Our target is a helix-turn-helix transcriptional regulator from Solirubrobacterales.

Target sequence: MDAKFQLAANLRRLRKERCWSQEMLAHFAGLHPTEVSRLERGLREPRLRTVMQVAAALKVPVQELIAPPEVVPEPEPVG

Starting antibody Fv, with heavy (HC) and light (LC) chains each numbered sequentially: VH: EVQLVESGGGLVQPGGSLRLSCAASGFTLSSNAMTWVRQAPGKGLEWVSVILTSGSTNYADSVKGRFTISRHNSKNTLFLQMNSLRAEDTAVYYCARLGSGAGLDVWGQGTTVTVSS VL: DIQMTQSPSSLSASVGDRVTITCRASQSIFKNLNWYQQKPGKAPKLLIFAAKTLQTGAPSRFSGSGSGTDFTLTISSLQPEDFATYYCQQVNPFMEITFGQGTKLEIK

The predicted pose of the binder on its target:
Amino acid sequence: MDAKFQLAANLRRLRKERCWSQEMLAHFAGLHPTEVSRLERGLREPRLRTVMQVAAALKVPVQELIAPPEVVPEPEPVG
Amino acid sequence: EVQLVESGGGLVQPGGSLRLSCAASGFTLSSNAMTWVRQAPGKGLEWVSVILTSGSTNYADSVKGRFTISRHNSKNTLFLQMNSLRAEDTAVYYCARLGSGAGLDVWGQGTTVTVSS
Amino acid sequence: DIQMTQSPSSLSASVGDRVTITCRASQSIFKNLNWYQQKPGKAPKLLIFAAKTLQTGAPSRFSGSGSGTDFTLTISSLQPEDFATYYCQQVNPFMEITFGQGTKLEIK
Repeated sequence: MDAKFQLAANLRRLRKERCWSQEMLAHFAGLHPTEVSRLERGLREPRLRTVMQVAAALKVPVQELIAPPEVVPEPEPVG
Repeated sequence: EVQLVESGGGLVQPGGSLRLSCAASGFTLSSNAMTWVRQAPGKGLEWVSVILTSGSTNYADSVKGRFTISRHNSKNTLFLQMNSLRAEDTAVYYCARLGSGAGLDVWGQGTTVTVSS
Repeated sequence: DIQMTQSPSSLSASVGDRVTITCRASQSIFKNLNWYQQKPGKAPKLLIFAAKTLQTGAPSRFSGSGSGTDFTLTISSLQPEDFATYYCQQVNPFMEITFGQGTKLEIK
């Protein structure tokens, strides 16, 4: 239901599978690192432009960012 | 102990095929992005291929269409299928794991592929 | 494609010397640069990631600096075990990985 939480989960997954830091994703997307941090915590409703910028950086369609998250087999959970 | 062990190298004629294996222990291979990197005798490091946790892959232009990276999750093993081999493919082949900063933080010992008539 | 150029290609130095090796990217890569050490007959080892973060287990005499296009690896006081070949490495958004051509550090 809430797109900002789906985006947050998908951003973390896609970034981590590439072994990118939040700073790396920010650099590739043309965003400030604090903006990436806020997106991944679900703190604000994203603008469409911001979603398009992160999709372009990750080389994925926007649909993958806003879809319900799949089960993520992460080796190390966030502490 | 985190460890990678390559095998399957050998001598092969031009145009032949070879499959390299990389057995992982101490971590779940499918939960990490994995790479192949090669080094020709007396030369520098050359990236060959990557597979992400999603299964998405990419290849260096020099091997695209000839090499296929894959993994077998239940065997915790990474593979490189090499077809249409050429003399310039002669190298030590390393598998490696991507870690922080997309740095290759775990490497195998390498396996040698020699392509010669 | 991003090209990585290391300088010098080789150098000779004495134990105790301060050594610097540089890496230049053909376009900005921010801090997305990693350094490796490789001894003959061995696999490379990751020394530094994200331009300046020392990898666990790497000696503290190694340090990295730089951002954008120009990066430096410094060995503050060269030890006998530091004679090796050093590589820089970057990754682009397509997950294509590029290494520099290497810098061979030899005993003087």

Every structure and binding outcome here is computed rather than measured.

## Mutant 1

We begin with HC S31->T, HC L52->F and LC P93->V, which give a far poorer predicted binder. Originally, S31 rests against target P75, L52 against target E17 and R18, and P93 against target F28. The mutant cannot be placed reliably, so we cannot tell which mutation is responsible.

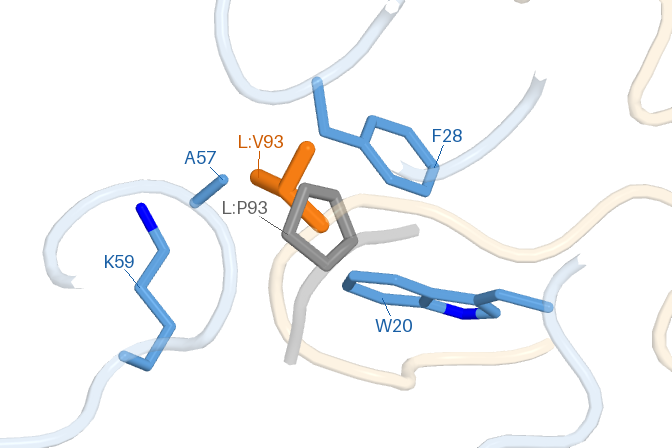
LC P93->V, laid onto the earlier pose near target W20, F28, A57 and K59, with the old side chain gray, the new one orange and target residues blue. In every panel, a dashed line is a polar contact in that particular model; a bond that most other predictions lack is treated as absent in the text.

## Mutant 2

Together, HC L98->T, LC I29->F and LC V91->H are predicted to impair binding severely. L98 lies against target C19, while I29 grazes target H27 and V91 grazes target M24 and F28. No dependable pose emerges; the larger LC rings may crowd this helix.

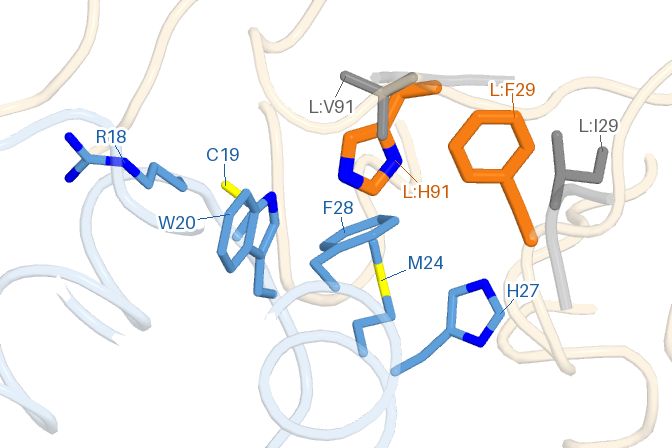
LC V91->H and I29->F near target W20, M24, H27 and F28.

## Mutant 3

With HC L98->V and A102->M, we get a poorer predicted binder. Both original residues meet target C19, A102 through a backbone-to-backbone hydrogen bond. The new pose is uncertain, but valine may fall short, or methionine may keep the backbones apart.

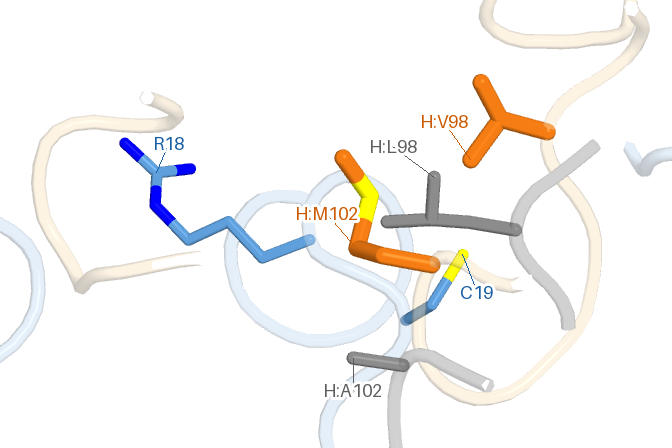
HC A102->M and L98->V beside target R18 and C19.

## Mutant 4

HC S31->G with L98->F leaves predicted binding about the same. G31 loses target P75, and F98 only brushes target C19. The antibody shifts, giving up contacts that include HC A102's hydrogen bond, while LC P93 trades target F28 for K59 and a backbone hydrogen bond to R18. Gains seem to offset losses, and we keep the starting design.

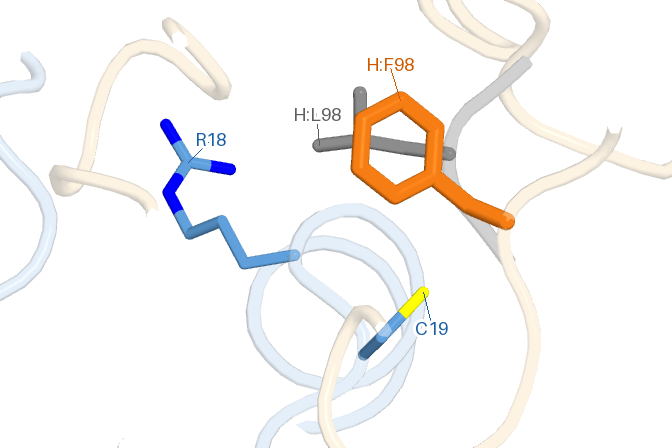
HC L98->F beside target R18 and C19.

## Mutant 5

Next come HC S31->W, LC F30->L and LC P93->F, making a much poorer predicted binder. The original residues contact target P75, E23 and H27, and F28, respectively. Without a trustworthy pose, we can only suspect that the new rings fit badly or that losing proline loosens its loop.

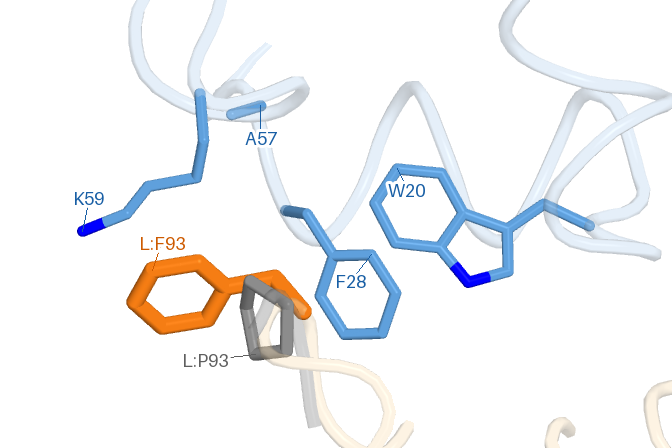
LC P93->F near target W20, F28, A57 and K59.

## Mutant 6

Combining HC S31->D, A33->Q and A102->Y is predicted to impair binding greatly. S31 meets target P75, A33 skims target E17 and C19, and A102 bonds to C19's backbone. The mutant's placement is unresolved; perhaps glutamine and tyrosine overfill spaces that suit alanine.

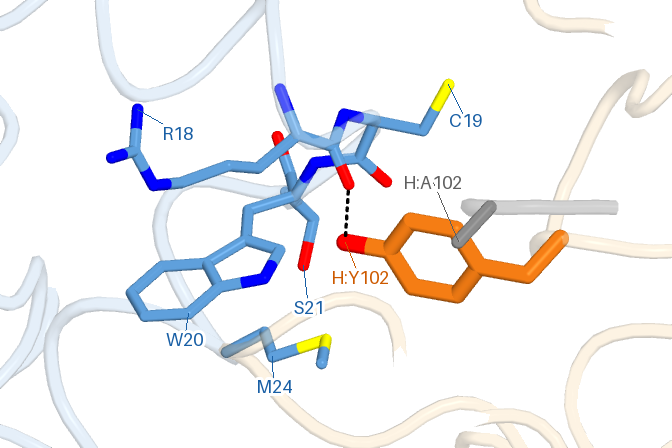
HC A102->Y near target R18, C19, W20 and M24.

## Mutant 7

HC S54->G and LC F30->S yield a better predicted binder. Glycine gives up serine's hydrogen bond to target E17, and S30 keeps target H27 but loses E23. Lost contacts do not explain the gain, though smaller residues might let the loops settle more comfortably. This becomes the working design.

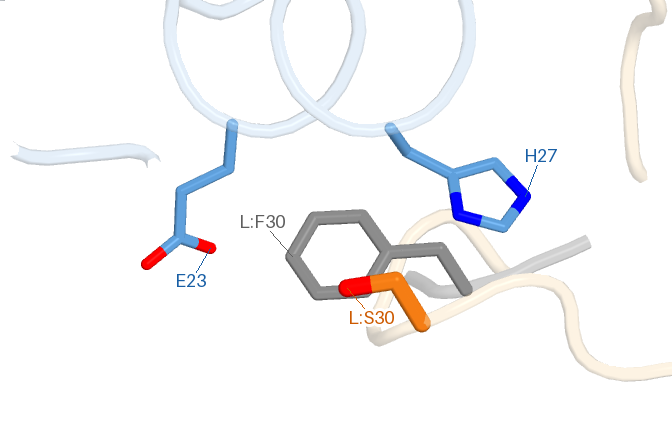
LC F30->S beside target E23 and H27.

## Mutant 8

Adding HC L98->G, LC S28->Q and LC P93->G makes a far poorer predicted binder, with no reliable pose. LC S28 had a backbone hydrogen bond to target H27. The glycines remove the side chains that meet target C19 and F28, and may also leave both loops too flexible.

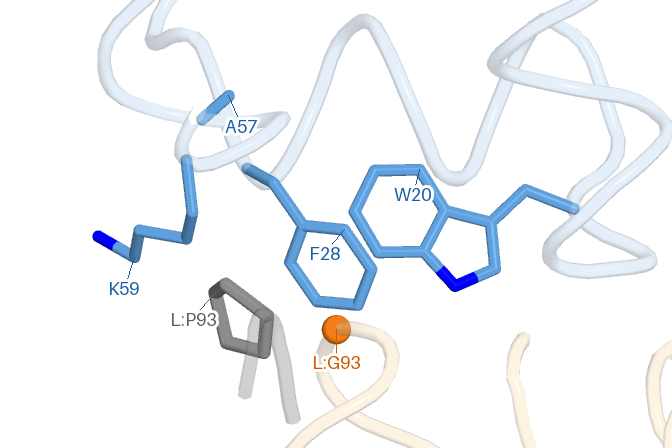
LC P93->G, laid onto the earlier pose near target W20, F28, A57 and K59.

## Mutant 9

HC T53->Y, HC G54->R and LC N32->M are predicted to impair binding sharply. T53 and G54 lightly touch target E17, and N32 rests on target M24. Arginine could in principle pair with E17, but no convincing complex forms, possibly because the added bulk is too much.

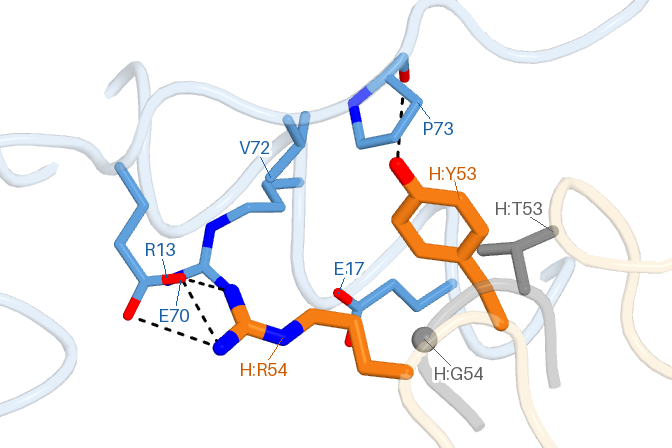
HC G54->R and T53->Y near target R13, E17 and E70.

## Mutant 10

The pair HC S56->R and G99->S is predicted to improve binding. S56 had no lasting target contact, whereas arginine reaches out to form salt bridges with target E17 and E64, despite the nearby positive charges of R13 and R18. S99 grazes target C19, as glycine did. The salt bridges are a plausible explanation, although the mutations are not tested separately. We carry both forward.

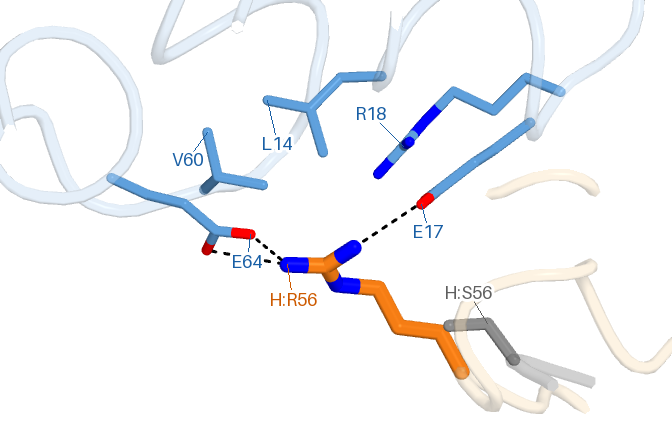
HC S56->R among target E17, R18, V60 and E64.

## Mutant 11

With HC L52->F and G101->L, the mutant is a much poorer predicted binder. L52 leans on target R18, and G101 skirts target C19 and M24. The new pose is undetermined. Phenylalanine at 52 also appears in mutant 1, which casts suspicion on it without isolating it.

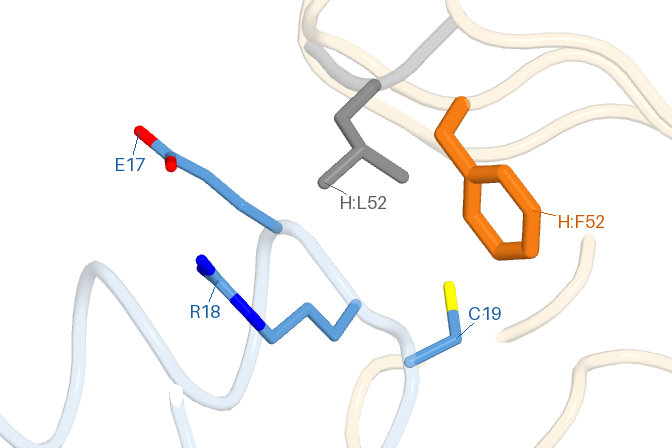
HC L52->F beside target E17, R18 and C19.

## Mutant 12

HC T53->S, HC S100->E and LC F94->N produce a better predicted binder. Positions 53 and 100 keep their light contacts with target E17 and C19, respectively, while N94 makes less contact with target K59 than phenylalanine did. Elsewhere, HC G101 gains a backbone hydrogen bond to the backbone of C19, which may explain the improvement. All three mutations join the working design.

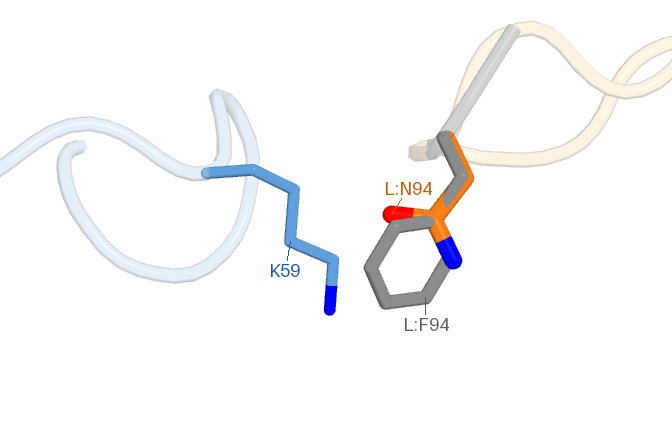
LC F94->N beside target K59.

## Mutant 13

Now take HC A33->F, HC G54->H and LC N32->T, which are predicted to impair binding heavily. Rings replace the small residues bordering target E17, and a branched threonine replaces the asparagine on target M24. Crowding is plausible, but there is no credible pose to confirm it.

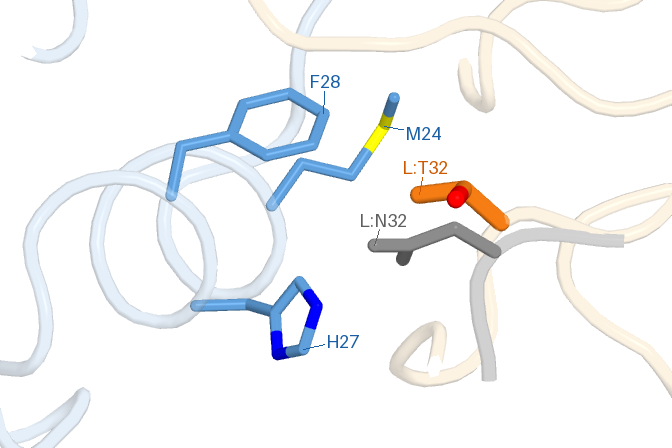
LC N32->T, laid onto the earlier pose near target M24, H27 and F28.

## Mutant 14

HC S99->A with G101->H makes an equally good predicted binder, more or less. A99 still brushes target C19, and H101 preserves the backbone hydrogen bond to it. That bond needs no particular side chain, which may explain the tolerance. The working design stays.

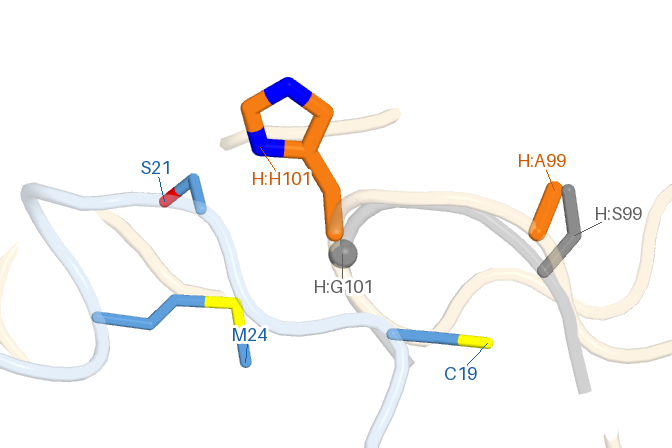
HC G101->H and S99->A near target C19, S21 and M24.

## Mutant 15

HC R56->G plus LC N94->P is predicted to impair binding. In the working design, R56 now hydrogen-bonds to the backbone of target K59, close to target R18; glycine loses contact altogether. The pose shifts, with P94 settling against K59 and LC P93 reaching target W20 and K59. This extra packing apparently cannot make up for the arginine.

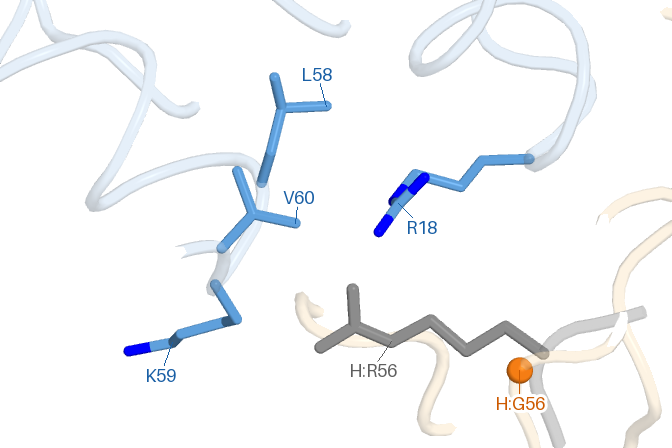
HC R56->G near target R18, L58, K59 and V60.

## Mutant 16

After HC G103->K and LC T53->S, predicted binding is essentially unchanged. Neither position holds a target contact, before or after. HC E100 gains a salt bridge to target R15 and LC P93 meets target W20, without evident benefit, so we keep neither mutation.

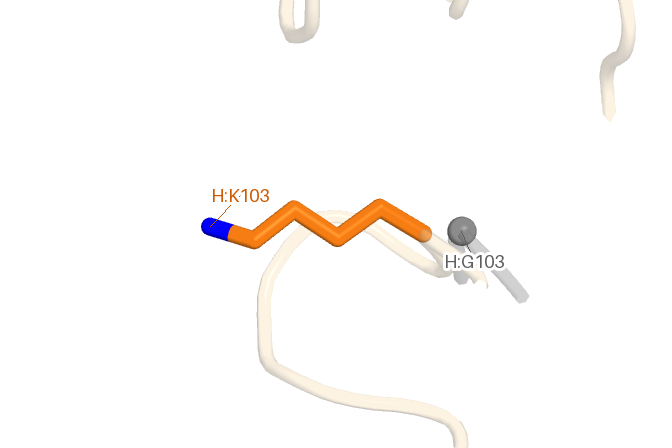
HC G103->K, with no target residue close enough to draw.

## Mutant 17

LC K31->G and N94->D are predicted neither to improve nor to impair binding appreciably. G31 loses a glancing contact with target E23, and D94, despite its complementary charge, only skims target K59. HC R56 regains its salt bridge to target E64, but the working design stands.

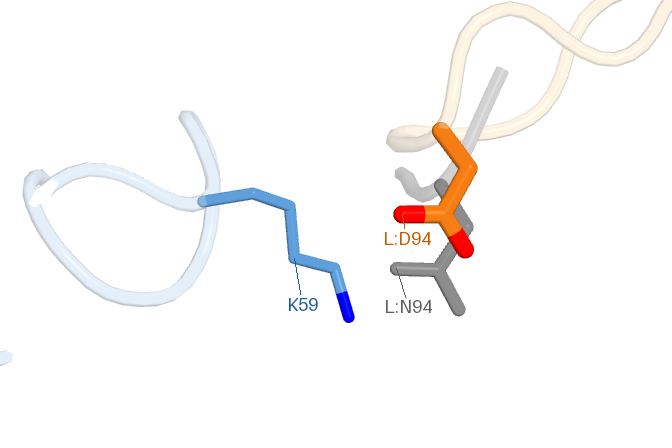
LC N94->D beside target K59.

## Mutant 18

The combination of HC S99->G, LC N32->Q and LC P93->Q is a poorer predicted binder. G99 still grazes target C19, and Q32 keeps target M24. Q93 retains target F28, adds W20 and K59, and hydrogen-bonds to the backbone of target A56. These richer contacts do not explain the decline; lost loop rigidity might.

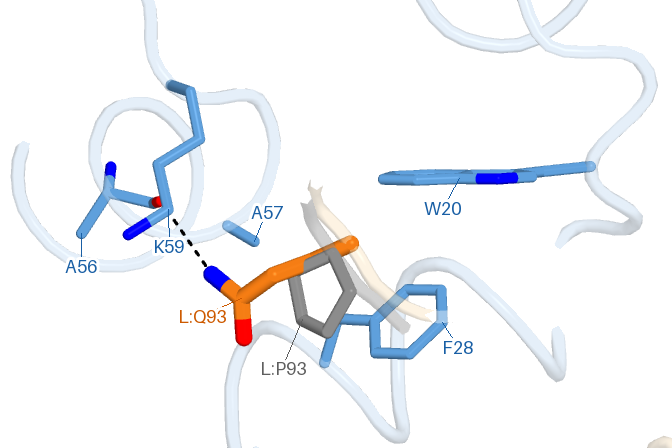
LC P93->Q among target W20, F28, A56, A57 and K59.

## What this target wants

The best design is mutant 12, a far better predicted binder than the start, with a confidently modelled interface. It carries HC T53->S, S54->G, S56->R, G99->S and S100->E, plus LC F30->S and F94->N.

Final sequence: VH: EVQLVESGGGLVQPGGSLRLSCAASGFTLSSNAMTWVRQAPGKGLEWVSVILSGGRTNYADSVKGRFTISRHNSKNTLFLQMNSLRAEDTAVYYCARLSEGAGLDVWGQGTTVTVSS VL: DIQMTQSPSSLSASVGDRVTITCRASQSISKNLNWYQQKPGKAPKLLIFAAKTLQTGAPSRFSGSGSGTDFTLTISSLQPEDFATYYCQQVNPNMEITFGQGTKLEIK

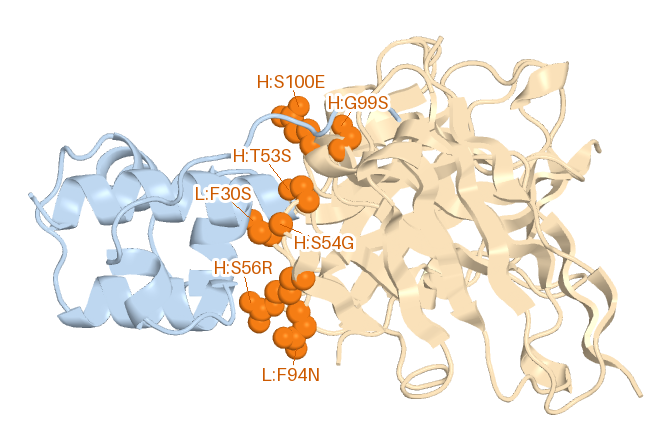
The whole final complex, with the target pale blue, the binder pale orange and side chains that differ from the start as orange spheres.

The predictions favor gripping the target's C19 loop with the backbones of HC G101 and A102, with a sizeable hydrophobic side chain at HC 98 alongside. They favor aliphatic packing from HC L52 on target R18 and from LC M95 on target R18 and W20, and a long, positive arginine at HC 56 that can reach nearby acids or the target K59 backbone.

Along the neighboring target helix, they favor compact residues: LC S28 and S30 at H27, LC N32 at M24, and LC P93 at F28. Aromatic rings appear unnecessary at LC 30 and 94.

The predictions argue against bulk at HC 33, 53, 54 and 102, phenylalanine at HC 52, shrinking HC L98 and replacing LC P93. Since those mutations all come in combinations, treat each warning as provisional.